# Editing an antibody Fv against the flagellar protein FlgN

Target, FlgN from Bacillota: MDINRYTTEELLSLAEAKRESLNQALRLTQAMLEVLAGETPEYIEVLLDERQHCFDKVEEINRSYDLLYINVREQLSPEGFALVRSIEQAALEIGRSIQVVDKEVSEGMHALLSELRQKLVNVNTGKKGLAAYSQHEQPGEGVLVDEKK

Starting Fv: VH: DVQLQESGPSLVKPSQTLSLTCSVTGDSITSGNYSWIRKFPGNRLEYMGYVDSNGYPYYNPSLKSRISITRDTSKNQYYLDLNSVTTEDTATYYCANDNKFYWGQGTLVTVSA VL: DIVLTQSPATLSVTPGNSVSLSCRASQSVALGLHWYQQKSHESPRLLIKFAVVRASGIPSRFSGSGSGTDFTLSINSVETEDFGMYFCQQNLQDPFTFGGGTKLEIK

Structure prediction before any mutation:
Amino acid sequence: MDINRYTTEELLSLAEAKRESLNQALRLTQAMLEVLAGETPEYIEVLLDERQHCFDKVEEINRSYDLLYINVREQLSPEGFALVRSIEQAALEIGRSIQVVDKEVSEGMHALLSELRQKLVNVNTGKKGLAAYSQHEQPGEGVLVDEKK
Amino acid sequence: DVQLQESGPSLVKPSQTLSLTCSVTGDSITSGNYSWIRKFPGNRLEYMGYVDSNGYPYYNPSLKSRISITRDTSKNQYYLDLNSVTTEDTATYYCANDNKFYWGQGTLVTVSA
Amino acid sequence: DIVLTQSPATLSVTPGNSVSLSCRASQSVALGLHWYQQKSHESPRLLIKFAVVRASGIPSRFSGSGSGTDFTLSINSVETEDFGMYFCQQNLQDPFTFGGGTKLEIK
């Protein structure tokens, strides 16, 4: 009873930490859309840097989670397994949402650069934002969507 | 335009469950995070929790043993249940959309014998 | 939990003058900081989202600045309709939290 509950709580804690870090990354990605719409694209780099910290944390959590899961998977109660899978599914959906919003951010950056060129404005600021975005672009499938086995 | 409207009892007795409904029009409750927030006498605001676009809840740890947030997508409504209330749960309760920053009008709930 | 500390608690101003309200976060919230106005018997009204983006329909005399831990709401040429409570809120890290508020009142 207590051994199985204790082990299940460790897995749940890691799953919740991953879900929370992905939620933070989603919120940062959504903020990028808002600063583009507000015509303040200079803030994109700050948001990208902070989002990268979230992805790095998720990657660290994935390693710890995978090691613990391997050692305890056959000891999970049906209730514990169902709860773990529920949180994993929530994290998967957040990862997919990040990819969708990130595509909108990419489109918004492209539109901004095109607008600056049409107005014969110096495009270096827009190119710096796009270059920073491209360097932080994460296809992210291993970090955002973690399929067991 | 999105509109959120709280409904439920204005008076609840201690130890009972406070149950509120938020009715949403002009947006789907599956389009983002829908939350409950309360304002105590003395102007302190507390974020209680949310249900996300996929139906997964998050609860403020200070309330986790007492709170439940659920939804009915066919009615476009979501709900707050707060168990075992005390007079310290007297507050104005708001429903809100966290992504679009819409707030309901608020409903005062008094907990007294 | 991320603590948001607002200062000053009360700010008295003569209409026509400009003011700045402060919100400090106990740890970085990046741009996940939002400003609300709340008048007596009303719901909170969003002024600034994501620290720096003015909400739709908000007069240009309102502006936000800052990122990370230190944030400022500025009101240029305060009008009589601006008096009331002002709150900051962070939504980067769960649980989301609010500041204690600044009361803006007529001098």
């Amino acid at each position: 009873m207590d051994i199985n509950r204790y082990t299940t709580e460790e897995l749940l804690s890691l799953a919740e930490a991953k879900r929370e870090s992905l939620n933070q990354a989603l919120r940062l990605t959504q903020a990028m859309l808002e600063v583009l719409a507000g015509e303040t694209p200079e803030y994109i780099e700050v948001l990208l840097d902070e989002r990268q910290h979230c992805f790095d944390k998720v990657e660290e959590i994935n390693r710890s989670y995978d090691l613990l899961y391997i050692n305890v998977r056959e000891q999970l109660s049906p209730e514990g397994f169902a709860l773990v899978r529920s949180i994993e599914q929530a994290a998967l959906e957040i990862g997919r949402s990040i990819q969708v919003v990130d595509k909108e951010v990419s489109e918004g950056m492209h539109a901004l650069l095109s607008e600056l060129r049409q107005k014969l404005v110096n495009v270096n600021t827009g190119k710096k934002g796009l270059a920073a975005y491209s360097q932080h672009e994460q296809p992210g499938e291993g970090v955002l969507v973690d399929e067991k086995k | 335009d999105v509109q959120l409207q709280e409904s439920g009892p204005s008076l609840v007795k201690p130890s009972q469950t406070l149950s509120l409904t938020c009715s949403v029009t002009g947006d789907s409750i599956t389009s983002g995070n829908y939350s409950w927030i309360r304002k105590f006498p003395g102007n302190r605001l507390e974020y209680m929790g949310y249900v996300d676009s996929n139906g997964y809840p998050y609860y403020n740890p200070s309330l986790k043993s007492r709170i439940s947030i659920t939804r009915d997508t066919s009615k476009n409504q979501y709900y707050l249940d707060l168990n075992s209330v005390t007079t310290e749960d007297t507050a104005t309760y708001y429903c809100a959309n966290d992504n679009k920053f819409y707030w309901g009008q608020g409903t005062l709930v008094t907990v007294s014998a | 939990d991320i603590v948001l500390t607002q200062s000053p608690a009360t700010l008295s101003v003569t209409p026509g003058n400009s003011v700045s309200l402060s919100c400090r976060a106990s740890q970085s919230v990046a741009l996940g900081l939002h400003w609300y106005q709340q008048k007596s018997h009303e719901s909170p009204r969003l002024l600034i989202k994501f620290a720096v983006v003015r909400a739709s329909g908000i007069p240009s005399r309102f502006s936000g600045s800052g990122s990370g831990t230190d944030f400022t709401l500025s009101i240029n040429s305060v009008e009589t309709e601006d008096f009331g409570m002002y709150f900051c809120q962070q939504n980067l890290q769960d649980p989301f939290t609010f500041g204690g508020g600044t009361k803006l009142e007529i001098k």

Binder residues carry the prefix H: (heavy chain) or L: (light chain), with sequential numbering along each chain, and unprefixed residues belong to FlgN. All structures and binding effects here were computed, so however plausible, they remain predictions.

The site was largely helical and mixed charged side chains with a hydrophobic patch formed by L28, A31, V35, Y43 and L47. In the starting model, L:L31, L:F50, L:V52, L:V53 and L:L92 covered this patch, and L:K49 formed a salt bridge with E34. R27 met H:Y50 and the CDR-L3 loop, while CDR-H2 rested on A90 and E93. Each mutant was built on and compared with the best design so far, called the template.

## Mutant 1: L:A30Y and L:L92I

The L:A30Y, L:L92I mutant was predicted to show far weaker binding than the template. L:A30 in CDR-L1 had packed against E50, while L:L92 in CDR-L3 had touched Q24 and L28 and hydrogen-bonded to R27 through its backbone. The mutant gave no reliable pose. A bulky tyrosine or a β-branched isoleucine may have crowded the interface, but their effects could not be separated.

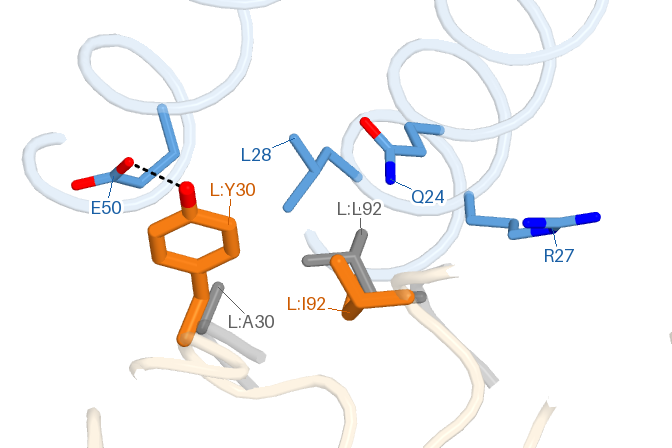
L:L92I and L:A30Y with Q24, R27, L28 and E50, showing old side chains in gray, new ones in orange and target residues in blue. The close-ups each come from a single predicted structure, whose polar contacts are dashed; the discussion ignores those that don't recur across predictions.

## Mutant 2: L:F50D and L:L92F

With L:F50D and L:L92F in place, the binder appeared roughly to match the template in predicted affinity. The aspartate in CDR-L2 kept the phenylalanine's contacts with A31 and E34, but brought a negative charge close to E34. L:F92 retained the L28 packing and made backbone hydrogen bonds to Q24 and R27, and L:D94 gained contact with E20. Gains and repulsion may have cancelled. Neither edit was kept.

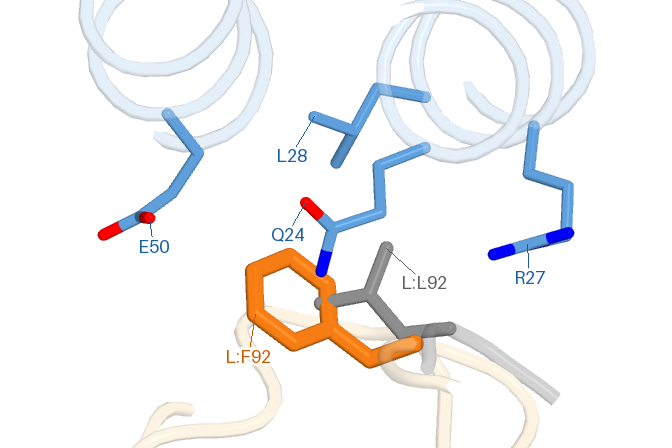
L:L92F with Q24, R27, L28 and E50.

## Mutant 3: L:L31P

As a result of L:L31P, much of the predicted affinity was lost. The CDR-L1 leucine had packed against Y43 and L47, and with proline no dependable complex emerged. Proline has less reach and restricts the backbone, so it probably could not fill the same hydrophobic space.

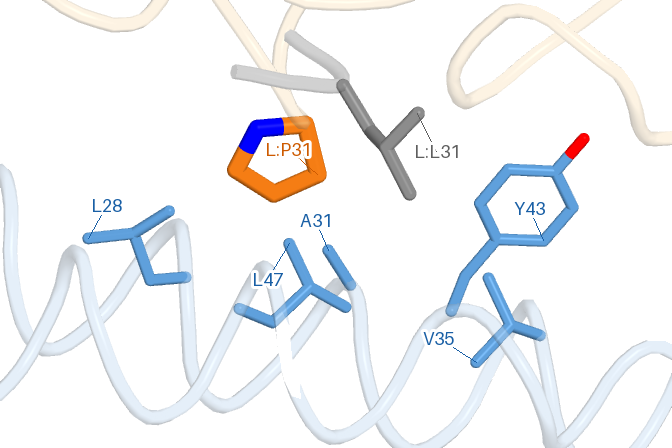
L:L31P laid onto the template's pose, with L28, A31, V35, Y43 and L47.

## Mutant 4: L:S28D and L:N91F

The L:S28D, L:N91F mutant probably bound far less strongly, according to the prediction. L:S28 in CDR-L1 had only grazed E50, as had L:N91 in CDR-L3 with R27, yet the mutant could not be placed with confidence. Repulsion between the aspartate and E50 was one possible cause, though neither edit was tested alone.

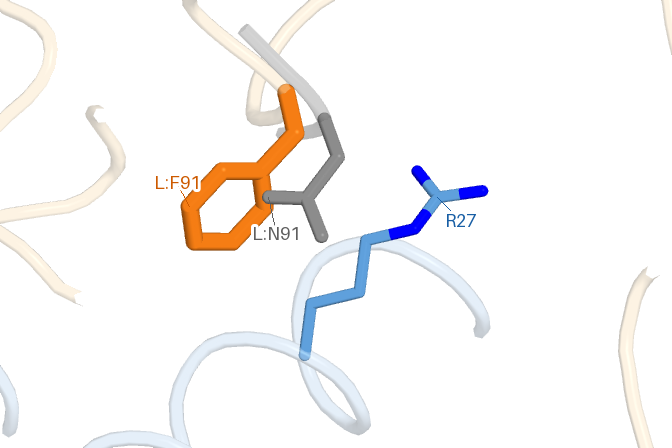
L:N91F with R27.

## Mutant 5: H:N99V

The H:N99V mutant was expected to show stronger binding than the template. The CDR-H3 asparagine had brushed Q30, and the valine made no lasting contact with FlgN, so the contacts did not explain the gain. This mutant became the template.

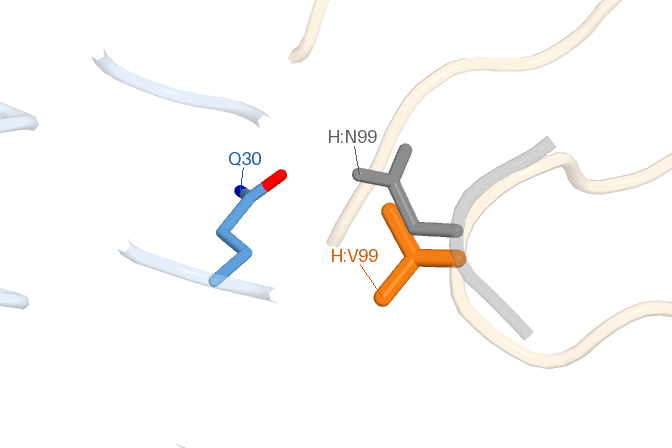
H:N99V with Q30.

## Mutant 6: H:Y58F, L:L31F, L:L92P and L:F96N

With these four edits in place, the binder appeared to fall far short of the template in predicted binding, and its pose was unresolved. The original residues spanned the site: H:Y58 in CDR-H2 lay on R19, L:L31 on Y43 and L47, L:L92 on L28, and L:F96 in CDR-L3 on R27. Proline could have distorted the backbone that bonded to R27, but no single edit could be blamed.

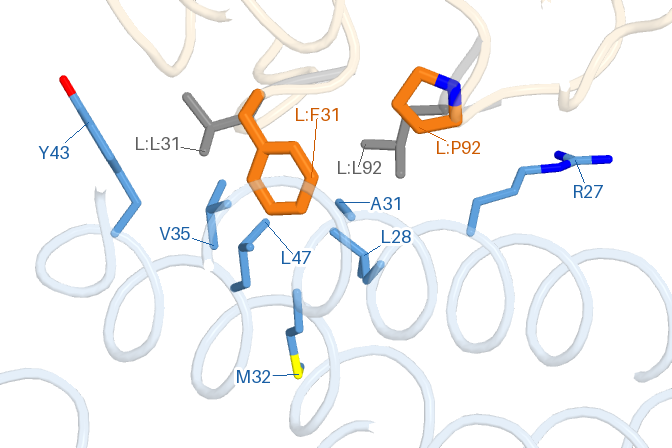
L:L31F and L:L92P laid onto the template's pose, with R27, L28, A31, M32, V35, Y43 and L47.

## Mutant 7: L:L31F and L:V52A

As a result of L:L31F and L:V52A, predicted affinity fell. Both original residues had packed on Y43, the valine from CDR-L2. The Fv now adopted a different pose, with L:F31 against P41, M109, L112 and L113, and L:A52 just reaching L48. Enlarging one side chain while shrinking the other seemed to spoil the fit around Y43.

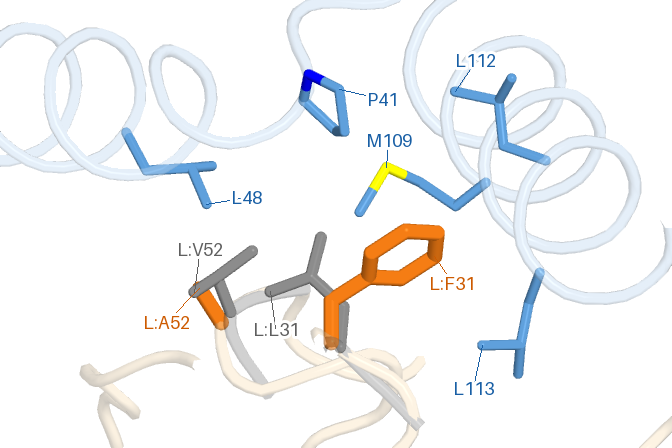
L:L31F and L:V52A, with the old binder laid onto the new pose, beside P41, L48, M109, L112 and L113.

## Mutant 8: L:L31P

The L:L31P mutant, this time carrying H:N99V, was again predicted to bind far less strongly. Replacing the leucine that packed on Y43 and L47 once more left no credible pose, so the heavy-chain edit did not compensate.

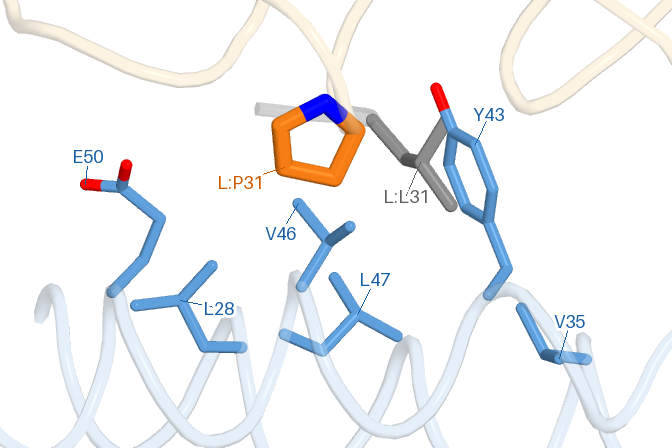
L:L31P with L28, V35, Y43, V46, L47 and E50.

## Mutant 9: H:Y58S and L:V52S

The H:Y58S, L:V52S mutant was predicted to show weaker binding than the template. H:S58 gave up the packing on R19 and only skimmed E20 and N23, while L:S52 hydrogen-bonded to Y43 in place of packing on it.

The pose shifted. H:Y50 reached N23, and H:N54 and H:Y56 gained hydrogen bonds to S97 and E93, respectively. However, L:L31 left L47, L:F50 left A31, and the salt bridge from L:K49 to E34 broke. The new polar contacts apparently did not repay these losses.

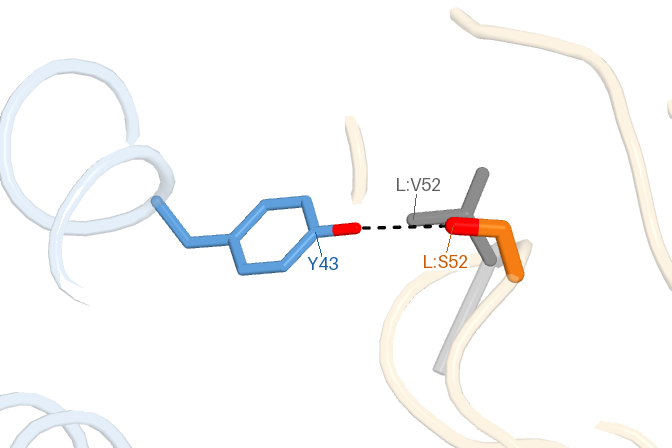
L:V52S, with the old binder laid onto the new pose, beside Y43.

## Mutant 10: H:Y56S and L:V52A

With H:Y56S and L:V52A in place, the binder appeared to underperform the template in the model. H:Y56 in CDR-H2 had packed on A90, and L:V52 on Y43. Neither smaller replacement kept a steady contact, which suggested that at least one of these positions needed its bulk.

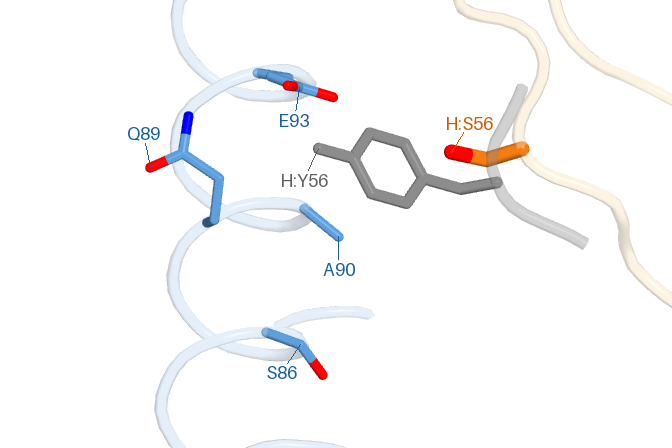
H:Y56S with S86, Q89, A90 and E93.

## Mutant 11: H:Y58W, L:S28L, L:L31N and L:L92P

As a result of these four edits, predicted affinity dropped sharply, and no trustworthy pose remained. Larger residues replaced H:Y58 on R19 and L:S28 near E50. A polar asparagine replaced the leucine on Y43 and L47, and proline replaced the one beside R27 and L28. Losing both leucines was a plausible cause, though it was not isolated.

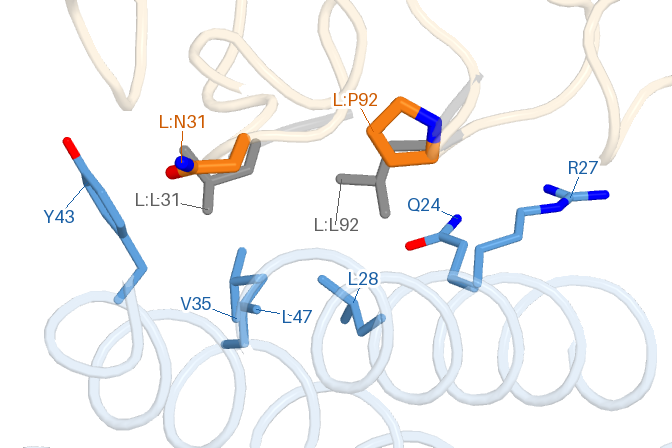
L:L31N and L:L92P laid onto the template's pose, with Q24, R27, L28, V35, Y43 and L47.

## Mutant 12: L:S28H

The L:S28H mutant probably bound less strongly, going by the model. Histidine packed against E50, which serine had scarcely reached. The added contact brought no benefit and did not itself explain the decline.

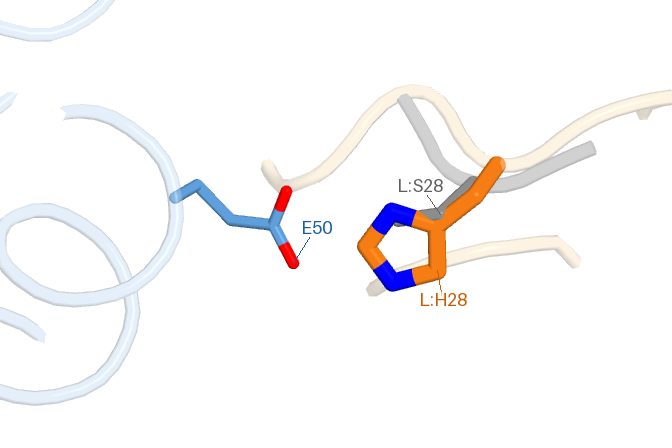
L:S28H with E50.

## Mutant 13: H:Y58R and L:N91W

The H:Y58R, L:N91W mutant was expected to show stronger binding than the template. Where tyrosine had packed on R19, H:R58 formed salt bridges with E16 and E20, despite lying near the like charge of R19. L:W91 packed on R27, which asparagine had only grazed. Either charge pairing or the added packing could have produced the gain, and both edits entered the template.

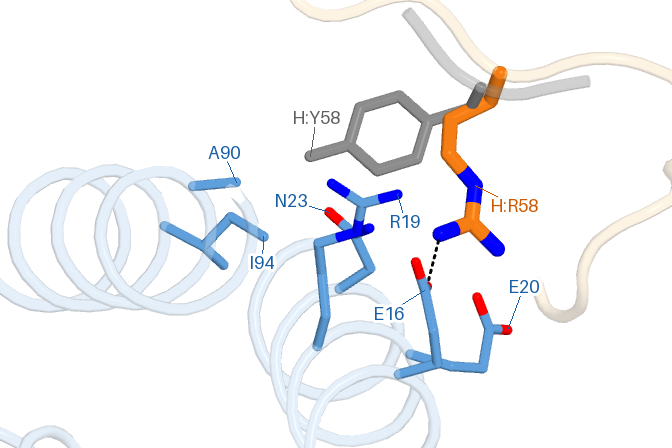
H:Y58R with E16, R19, E20, N23, A90 and I94.

## Mutant 14: H:D52S, L:W91N, L:L92Y and L:F96V

With these four edits in place, the binder appeared to outbind the template in the prediction. H:D52 in CDR-H2 had made no stable contact, whereas the neutral serine hydrogen-bonded to E93, an acid that an aspartate would tend to repel. The restored L:N91 still packed on R27 and added a backbone hydrogen bond to it. L:Y92 lost the leucine's bond to R27 but packed across Q24, R27 and L28, and L:V96 gave up the phenylalanine's R27 contact.

Elsewhere, L:D94 moved its salt bridge from R27 to R19, L:F50 reached Q30, L:V53 reached E34, and L:A30 left E50. Credit belonged to the set as a whole, which became the template.

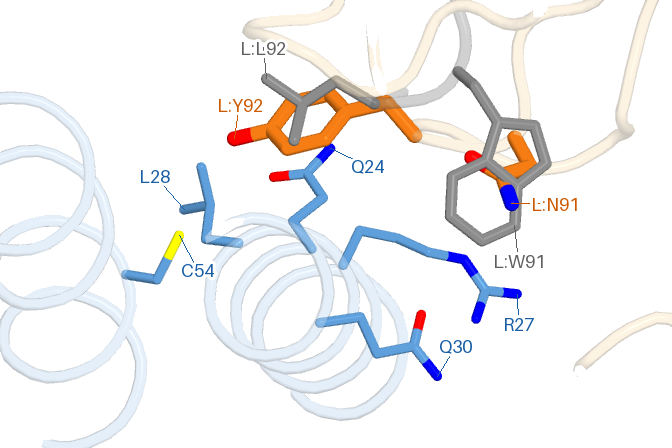
L:L92Y and L:W91N with Q24, R27, L28, Q30 and C54.

## Mutant 15: L:D94F

As a result of L:D94F, a large share of the predicted affinity was lost. Phenylalanine at this CDR-L3 position kept the backbone hydrogen bond to E20 and removed a nearby like charge, but could not form the salt bridge with R19. H:R58 traded E16 for E20, and both H:S52 and H:Y56 lost E93. The aspartate's pairing with R19 therefore seemed to help position the heavy chain too.

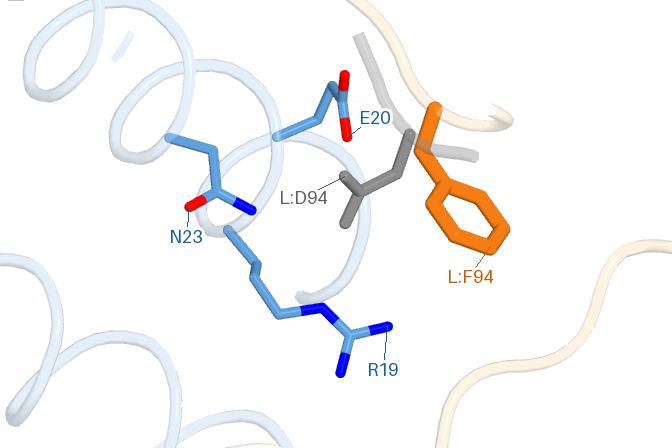
L:D94F with R19, E20 and N23.

## The resulting design

Mutant 14 was the best design overall, with a confidently modelled interface and far stronger predicted binding than the starting Fv. It carried H:D52S, H:Y58R, H:N99V, L:L92Y and L:F96V.

Final Fv: VH: DVQLQESGPSLVKPSQTLSLTCSVTGDSITSGNYSWIRKFPGNRLEYMGYVSSNGYPRYNPSLKSRISITRDTSKNQYYLDLNSVTTEDTATYYCANDVKFYWGQGTLVTVSA VL: DIVLTQSPATLSVTPGNSVSLSCRASQSVALGLHWYQQKSHESPRLLIKFAVVRASGIPSRFSGSGSGTDFTLSINSVETEDFGMYFCQQNYQDPVTFGGGTKLEIK

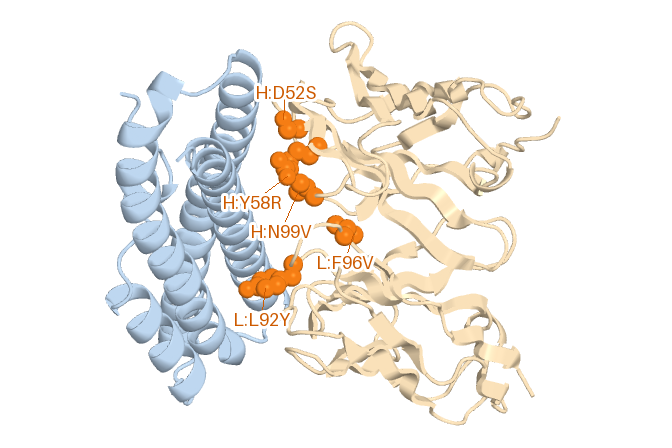
The final complex, with FlgN in pale blue, the binder in pale orange and side chains that differ from the start as orange spheres.

## What FlgN wants from a binder

The predictions favored nonpolar cover for the hydrophobic patch: leucine at L:31 on Y43 and L47, valines at L:52 and L:53 on Y43 and V35, and phenylalanine at L:50 on A31. Tyrosine at L:92 covered Q24, R27 and L28, with L:N91 bonding to R27.

Around this core, they favored complementary charges, with L:D94 facing R19, H:R58 facing E16 and L:K49 facing E34. Near E93, the best design used the neutral hydrogen-bond donors H:S52 and H:N54 and the ring of H:Y56. Valine at H:99 helped without a steady target contact.

The clearest edits to avoid were proline at L:31, phenylalanine at L:94 and, less severely, histidine at L:28. Every mutant that replaced L:L31, shrank L:V52 or put proline at L:92 was predicted to bind more weakly, although most of that evidence came from combined edits.